A phenylalanine, flanked along its strand by a threonine and other polar residues, offers an antibody a ring to pack against on this target, a DUF4288 domain-containing protein from Chitinophagaceae. Every structure and outcome here comes from computation, and none has been tested in the lab.

Target sequence: MNWYLTKLVYQIICGDGNHTPQFDEQLRLIKAVNPAQALDKARNIGNKESETFFNDDQQIVQWKFIDVCTLQPIVELADGAEVFSQIQEYSDESGYLKMIKDKAGKLTGSLEKSAIPAV

Starting antibody Fv: VH: QVQLVQSGAEMKKPGSSVKVSCKASGGTISVMYIDWVRQAPGQGLEWMGGIDALLGATKYAEKFQGRLTITADRATNTAYMELSSLRFEDTAIYYCARMLIDGGRGSFFDYWGQGTLVTVSS VL: DIVMTQSPLSLPVTPGEPASISCRSNQSLLYSNGRNYLNWYLQRPGQSPQVLIYFASNRIPGVPDRFSGSGSGTDFTLKISRVEAEDVGVYYCMQSLEYPYTFGPGTKVDIK

Computed backbone of the complex, before any changes:
Amino acid sequence: MNWYLTKLVYQIICGDGNHTPQFDEQLRLIKAVNPAQALDKARNIGNKESETFFNDDQQIVQWKFIDVCTLQPIVELADGAEVFSQIQEYSDESGYLKMIKDKAGKLTGSLEKSAIPAV
Amino acid sequence: QVQLVQSGAEMKKPGSSVKVSCKASGGTISVMYIDWVRQAPGQGLEWMGGIDALLGATKYAEKFQGRLTITADRATNTAYMELSSLRFEDTAIYYCARMLIDGGRGSFFDYWGQGTLVTVSS
Amino acid sequence: DIVMTQSPLSLPVTPGEPASISCRSNQSLLYSNGRNYLNWYLQRPGQSPQVLIYFASNRIPGVPDRFSGSGSGTDFTLKISRVEAEDVGVYYCMQSLEYPYTFGPGTKVDIK
């Protein structure tokens, strides 16, 4: 049995669908004997976790499963192990760096608001 | 609010075909599952088939396989059913309805069209 | 195919009295997520069907609380605690667990 990283994609549809399209990309760990079984298990999870419910405004909400778009074997589950890697090109270098710094700042801010127990 | 508006009543001869339209208003059909359900005079409801209008995938009840075609046109916000080789027994009101999906299964039909009467007679 | 049955097929009622409609399937409608894929519709005379109850017991928003659904697996019941004149019509149960989706034969509720 091997571990696989999989990405499941859902579309979130509220009411009549007249809103900006929303998607939820979920990373899931799947234990399987081979990549084909891992894909099948991930697709089963995606289908079984599709959902329909009413929100507080009594509108229908759907989490529609679209498919699995990433399947990657995990060689090692250890401290510091690489589990996912993606190379991107971005034409606005300073814009990209600012976005990363802003996201990093939000992480630092979130940790400062939490009570951190003594080690 | 979503409304499903169907085309008008049809008079057809045996052996011909009928195409019924189902136009969505107040909503976007491309994010819907649209199914077709018919009701013969004085009879109950019979599911015929449906389409995932986003992905184009279709399902048909076995008794209609080969004579039923369900399509969706995103540009006109309209779903269609076409039933060929019509018989007298195909006289019915044909409804389109939006199906919602939960757990990878159907859940319920929340919006229904007004129905389209198709009469098959000589 | 999952076969759905209903009892009674005709239900004359006195206004203000309770009514009860039974629905039965030949296979369990209870799925591994703990939900029953069984829903109830009312078709009033000359109208399209409208959903009342989903997942066997959940009332659609706006449906009066005199309507209640119960049951699990293969046996389901729709109850109307106090029948009103607007409740006249044909009530259908439907399974949505497996293709083809199948309806019960309907129960005609009428004022006697």

Numbering runs sequentially along each chain. Each candidate is compared with the working design, the best one so far.

## Candidate 1: Two leucines

Problem: Heavy-chain L55→F replaces a residue with no steady target contact, and L100→Y replaces one resting on target T52, I60 and Q62. Does this variant show enhanced predicted affinity?

Solution: Yes, enhanced, and both substitutions enter the working design. Heavy-chain F55 reaches target I66, while Y100 keeps the leucine's partners. The rings probably cover more surface, though neither can claim the gain alone.

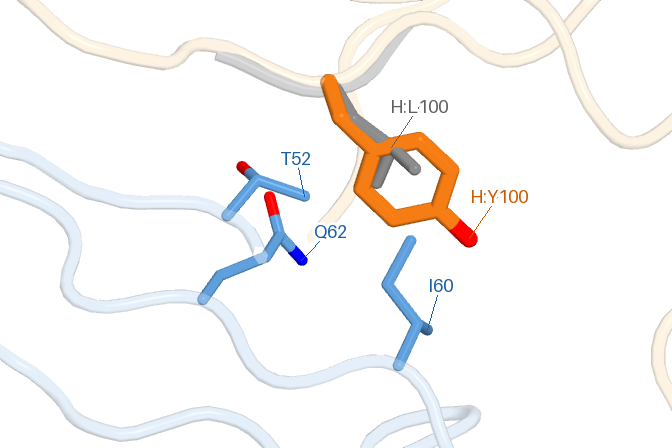
Heavy-chain L100→Y beside target T52, I60 and Q62, with the old side chain gray, the new one orange and the target blue. Dashes in these pictures mark polar contacts in a single prediction; the text goes by what most predictions agree on, which may be fewer bonds.

## Candidate 2: Beside T52 and F54

Problem: Heavy-chain I101 hydrogen-bonds to target T52 through its backbone, and light-chain Y54 lies against target F54. Should heavy-chain I101→Y with light-chain Y54→H be avoided?

Solution: Yes, predicted binding drops, so the working design stands. Both contacts survive, leaving the decline unexplained.

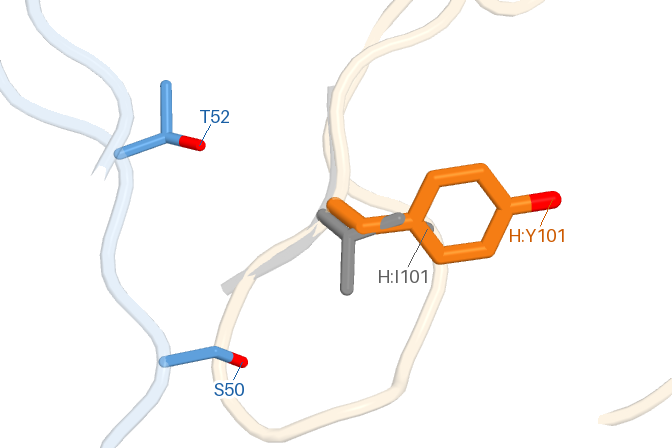
Heavy-chain I101→Y with target S50 and T52.

## Candidate 3: CDR-H3 and CDR-L2

Problem: Heavy-chain R98→Y alters a residue grazing target G15, D16 and Q62, and Y100→F alters the ring on T52, I60 and Q62. Light-chain F55→G and I60→L replace residues that brush target T52 and contact F54, respectively. What is the binding consequence?

Solution: Greatly reduced predicted binding, and nothing is kept. The complex cannot be placed reliably, so no single substitution can be blamed.

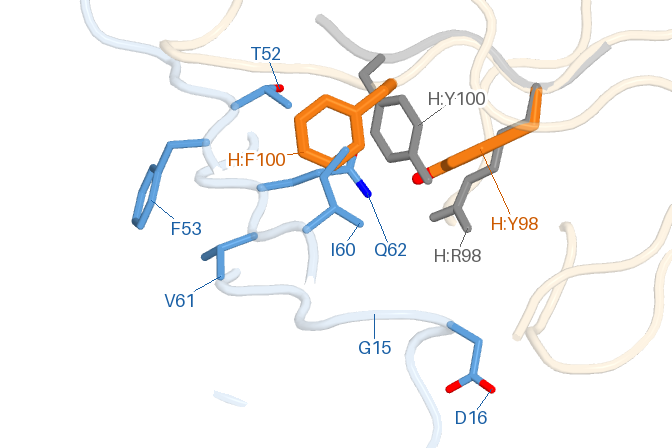
Heavy-chain Y100→F and R98→Y, laid onto the earlier design's pose, near target G15, D16, T52, I60 and Q62.

## Candidate 4: Around K64 and I66

Problem: Heavy-chain D52→Y, F55→T and R98→W replace a salt bridge partner of target K64, the ring on I66 and the arginine skimming G15, D16 and Q62. Light-chain P61→A changes a contact with target F54 and Q58. Does the antibody attach better than before?

Solution: No, it is predicted to attach far less well, and the candidate is dropped. Removing the charge opposite target K64 may contribute, but the modelled arrangement is too uncertain to tell.

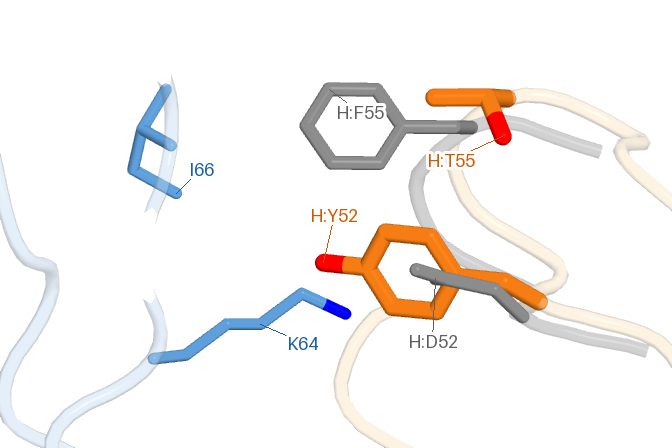
Heavy-chain F55→T and D52→Y, laid onto the earlier design's pose, with target K64 and I66.

## Candidate 5: Charges in CDR-H3

Problem: Heavy-chain Y100→M changes the contact with target T52, I60 and Q62; D102→K replaces a hydrogen bond to the T52 backbone; and S107→D sits just within reach of T52. Light-chain Y31→L alters a residue grazing target K48. Is predicted affinity enhanced?

Solution: No, it is sharply diminished, and the working design stays. No dependable binding geometry emerges. Reversing one charge and adding another could disturb CDR-H3, but that is conjecture.

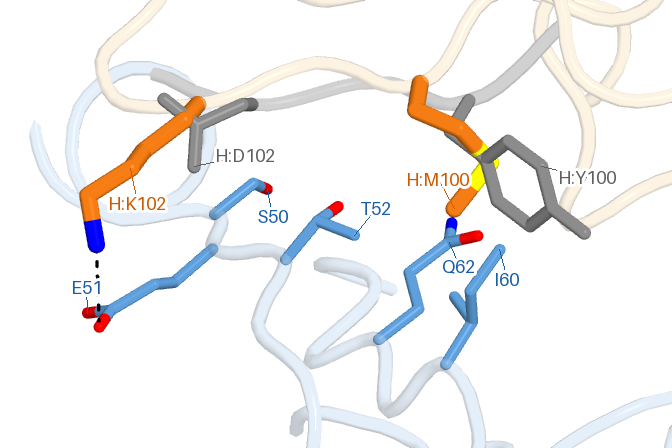
Heavy-chain Y100→M and D102→K with target S50, E51, T52, I60 and Q62.

## Candidate 6: Facing N18 and K64

Problem: Heavy-chain G26 bonds to target N18 through its backbone. Heavy-chain Y33 and L54 both lean on target K64, and Y33 also hydrogen-bonds to it. Should G26→S, Y33→I and L54→E be avoided?

Solution: No, together they boost predicted binding and are carried forward. Heavy-chain E54 forms a salt bridge with target K64, plausibly suiting the lysine's charged tip better than leucine does. Heavy-chain I33 has no steady contact, and S26 only brushes target D16. Nearby, heavy-chain T28 gains hydrogen bonds to target D16 and N18, and R98 gains one to the G15 backbone, which may also help.

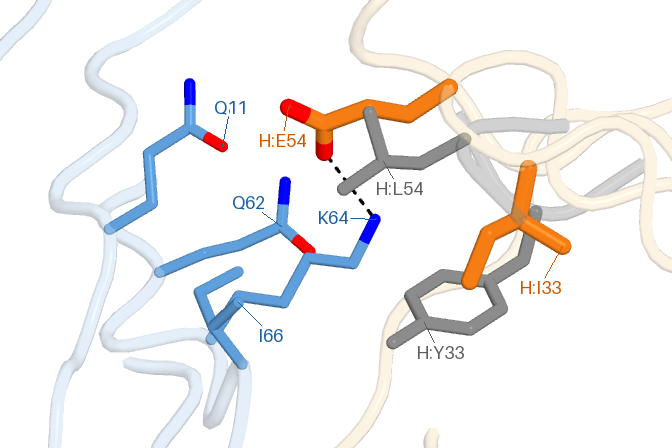
Heavy-chain L54→E and Y33→I with target Q11, Q62, K64 and I66.

## Candidate 7: Both position 31s

Problem: Heavy-chain V31→T changes a contact with target I13, while I33→Y and M99→G replace residues without steady partners. Light-chain Y31→D changes the residue grazing target K48. How does binding respond?

Solution: Predicted binding is enhanced, and all four join the working design. Light-chain D31 forms a salt bridge with target K48. Heavy-chain T31 touches target G17 as well as I13, and Y33 and F55 settle against K64. These gains seem to outweigh the costs: light-chain S32 loses its hydrogen bond to target K48, heavy-chain F108 leaves T52, and heavy-chain R105 sits near the like-charged K48.

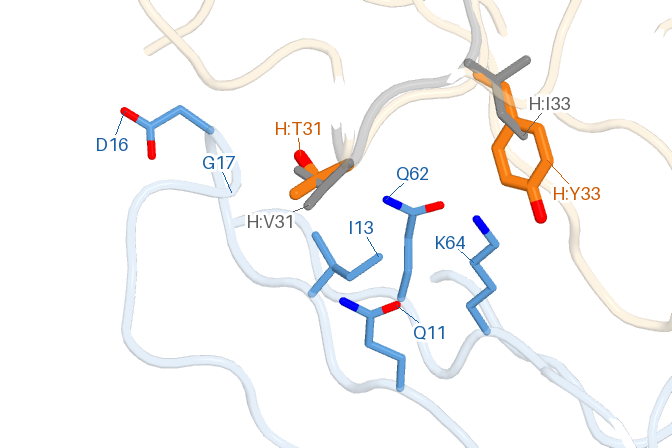
Heavy-chain V31→T and I33→Y with target I13, G17, K64 and neighbouring residues.

## Candidate 8: Three packing positions

Problem: Heavy-chain F55→H alters the ring on target K64 and I66, and Y100→F the ring on T52, I60 and Q62. Light-chain I60→M alters a contact with target F54. Does the antibody now attach better?

Solution: No, it is predicted to attach less well, so these are set aside. Heavy-chain F100 and light-chain M60 keep their partners, but heavy-chain H55 makes only glancing contact, and E54 loses a hydrogen bond to target Q11. The smaller, more polar histidine may cover this patch poorly.

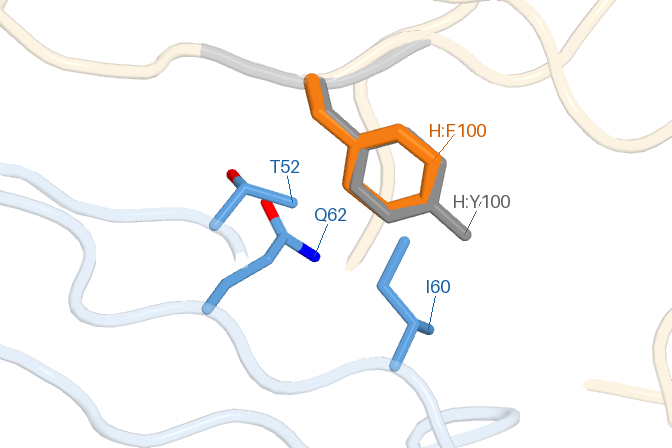
Heavy-chain Y100→F with target T52, I60 and Q62.

## Candidate 9: Glycines and rings

Problem: Heavy-chain G27→H sits at the edge of target D16, F55→W on K64 and I66, and Y100→G on T52, I60 and Q62. Heavy-chain G104→Q replaces a glycine whose backbone bonds to target N47 and S50. Does this variant show enhanced predicted affinity?

Solution: No, it is heavily diminished and goes no further. Its placement is unreliable. Stripping away a central ring, or restricting a flexible glycine backbone, might be responsible.

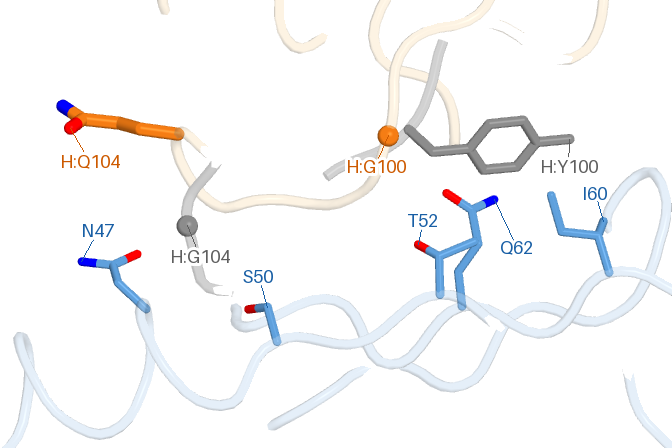
Heavy-chain G104→Q and Y100→G with target N47, S50, T52, I60 and Q62.

## Candidate 10: Redistributing aromatics

Problem: Heavy-chain G27 grazes target D16, Y33 contacts K64, F55 covers K64 and I66, and F108 meets F54 and I60. Should G27→F, Y33→W, F55→L and F108→W be avoided?

Solution: As a set, yes: predicted binding drops, and none is kept. Heavy-chain F27 rests on target D16, W108 adds T52, L55 keeps its partners and the S30 backbone bonds to K64. However, heavy-chain W33 loses target K64, T28 loses its backbone bond to D16, T31 leaves G17 and E54 leaves Q11. The added bulk may shift the loops out of register.

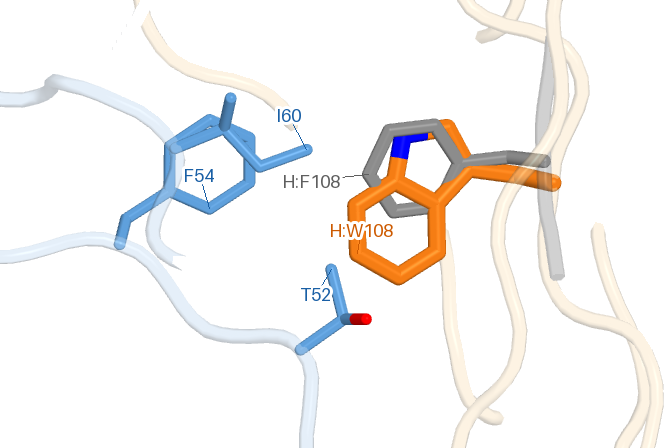
Heavy-chain F108→W with target T52, F54 and I60.

## Candidate 11: Two tyrosines and an isoleucine

Problem: Heavy-chain Y33→L replaces a ring on target K64. Light-chain Y54→F and I60→L change two contacts with target F54. What follows for binding?

Solution: Predicted binding is greatly reduced, leaving the working design in place. Target F54 keeps both partners, but heavy-chain L33 scarcely reaches K64. The bond from heavy-chain E54 to target Q11 disappears, as does a salt bridge from light-chain R35 to target E51. These indirect losses may matter, since heavy-chain position 33 lacked steady contact in the improved candidate 6.

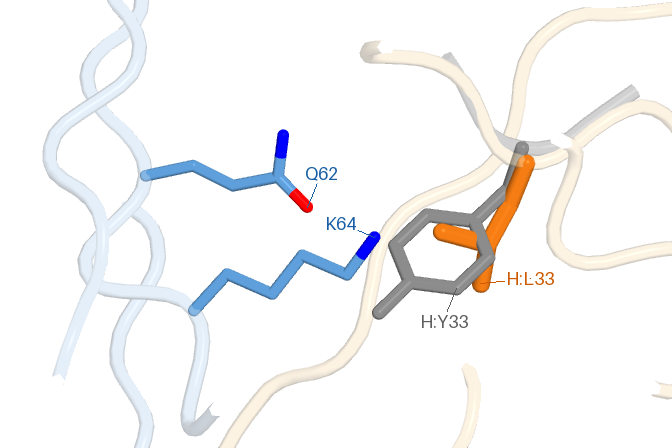
Heavy-chain Y33→L with target Q62 and K64.

## Candidate 12: CDR-H1 and CDR-H2

Problem: Heavy-chain G27→S changes the glycine skimming target D16, and E54→W replaces the glutamate bonded to Q11 and K64. Does the antibody attach better afterwards?

Solution: No, it is predicted to attach less well, and the pair is discarded. Heavy-chain S27 bonds to the target D16 backbone and S26 to N18, but T28, T31 and G103 lose contacts with target D16, G17 and S50, respectively. Heavy-chain W54 hardly touches target K64, suggesting that bulk cannot replace a polar partner here.

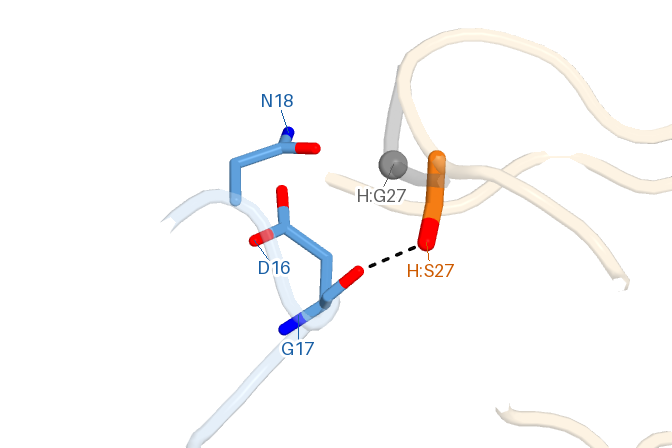
Heavy-chain G27→S with target D16, G17 and N18.

## Candidate 13: Three acids and a threonine

Problem: Heavy-chain T31→N changes the contact with target I13 and G17, E54→D shortens the link to Q11 and K64, and D102→P replaces the hydrogen bond to the T52 backbone. Light-chain E98→Q has no steady partner to lose. Is predicted affinity enhanced?

Solution: No, it is much diminished, and all four are rejected. Heavy-chain D54 keeps target K64 but misses Q11, F55 leaves K64, and N31 trades G17 for a backbone bond to Q62. Heavy-chain P102 packs against target E51 and T52, while the I101 backbone switches from T52 to S50 and G104 releases S50. Proline, rigid and lacking a backbone NH, probably reshapes CDR-H3.

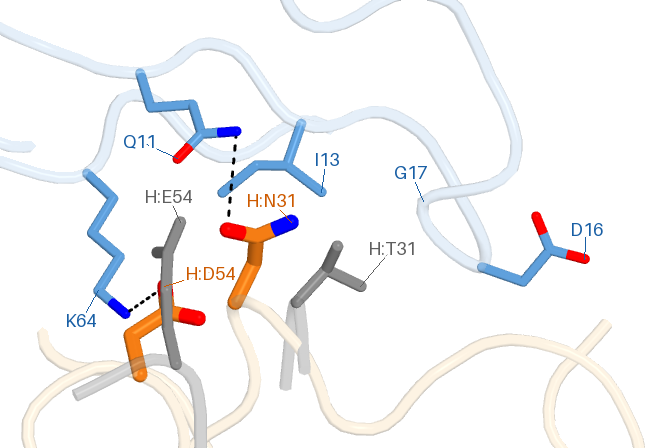
Heavy-chain T31→N and E54→D with target Q11, I13, D16, G17 and K64.

## Candidate 14: Near both lysines

Problem: Heavy-chain E54 bonds to target Q11 and K64, heavy-chain R105 lies near K48, and light-chain Y54 contacts F54. Should heavy-chain E54→Q and R105→H with light-chain Y54→W be avoided?

Solution: Not necessarily; the set is predicted to be about neutral, and the working design is retained. Heavy-chain Q54 hydrogen-bonds to both of the glutamate's partners, H105 removes the like-charge encounter, and light-chain W54 spreads across target T52, F53 and F54. Meanwhile, the light-chain D31 salt bridge and the heavy-chain F55 contact with target K64 vanish. Gains and losses may cancel.

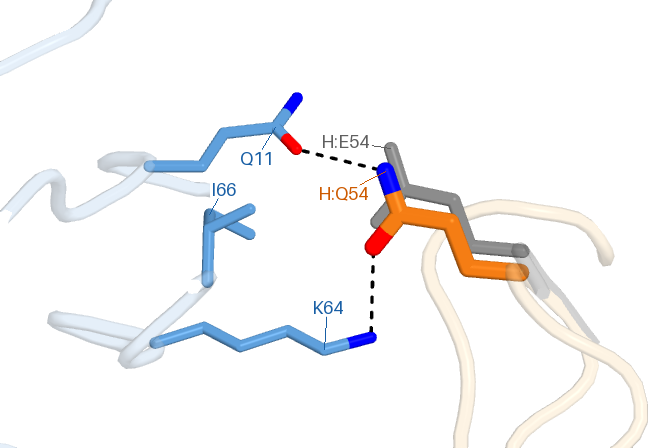
Heavy-chain E54→Q with target Q11, K64 and I66.

## The resulting design

Candidate 7 is the best overall, with a confidently modelled interface and far better predicted binding than the start. It carries heavy-chain G26→S, V31→T, L54→E, L55→F, M99→G and L100→Y, plus light-chain Y31→D, with heavy-chain Y33 restored.

Final sequence: VH: QVQLVQSGAEMKKPGSSVKVSCKASSGTISTMYIDWVRQAPGQGLEWMGGIDAEFGATKYAEKFQGRLTITADRATNTAYMELSSLRFEDTAIYYCARGYIDGGRGSFFDYWGQGTLVTVSS VL: DIVMTQSPLSLPVTPGEPASISCRSNQSLLDSNGRNYLNWYLQRPGQSPQVLIYFASNRIPGVPDRFSGSGSGTDFTLKISRVEAEDVGVYYCMQSLEYPYTFGPGTKVDIK

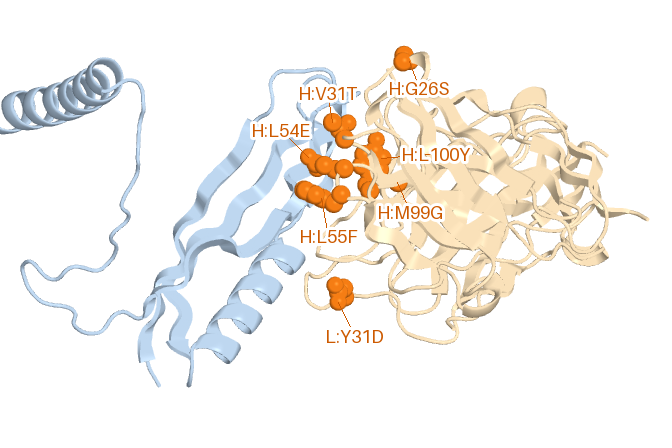
The final complex, with the target pale blue, the antibody pale orange and side chains that differ from the start as orange spheres.

## What this target wants

Because substitutions came in groups, these preferences are inferences. The predictions favor surrounding target K64 with heavy-chain D52, the rings of Y33 and F55, and a polar residue at 54 long enough to reach target Q11. Glutamate fits there, and glutamine appears tolerable. They also favor light-chain D31 opposite target K48 and light-chain R35 opposite E51.

For packing, they favor heavy-chain Y100 over target T52, I60 and Q62, and a hydrophobic cluster around target F54 made of heavy-chain F108 and light-chain Y54, I60 and P61. Heavy-chain T28, T31 and R98 hold the region from target I13 to G17, while heavy-chain residues 101 to 104 hydrogen-bond to target N47, S50 and T52, largely through backbone.

The predictions disfavor combinations that put proline or lysine at heavy-chain 102, aromatics at heavy-chain 98, or side chains on the heavy-chain glycines at 27 and 104. An added contact is little help when it comes at the expense of the existing hydrogen bonds.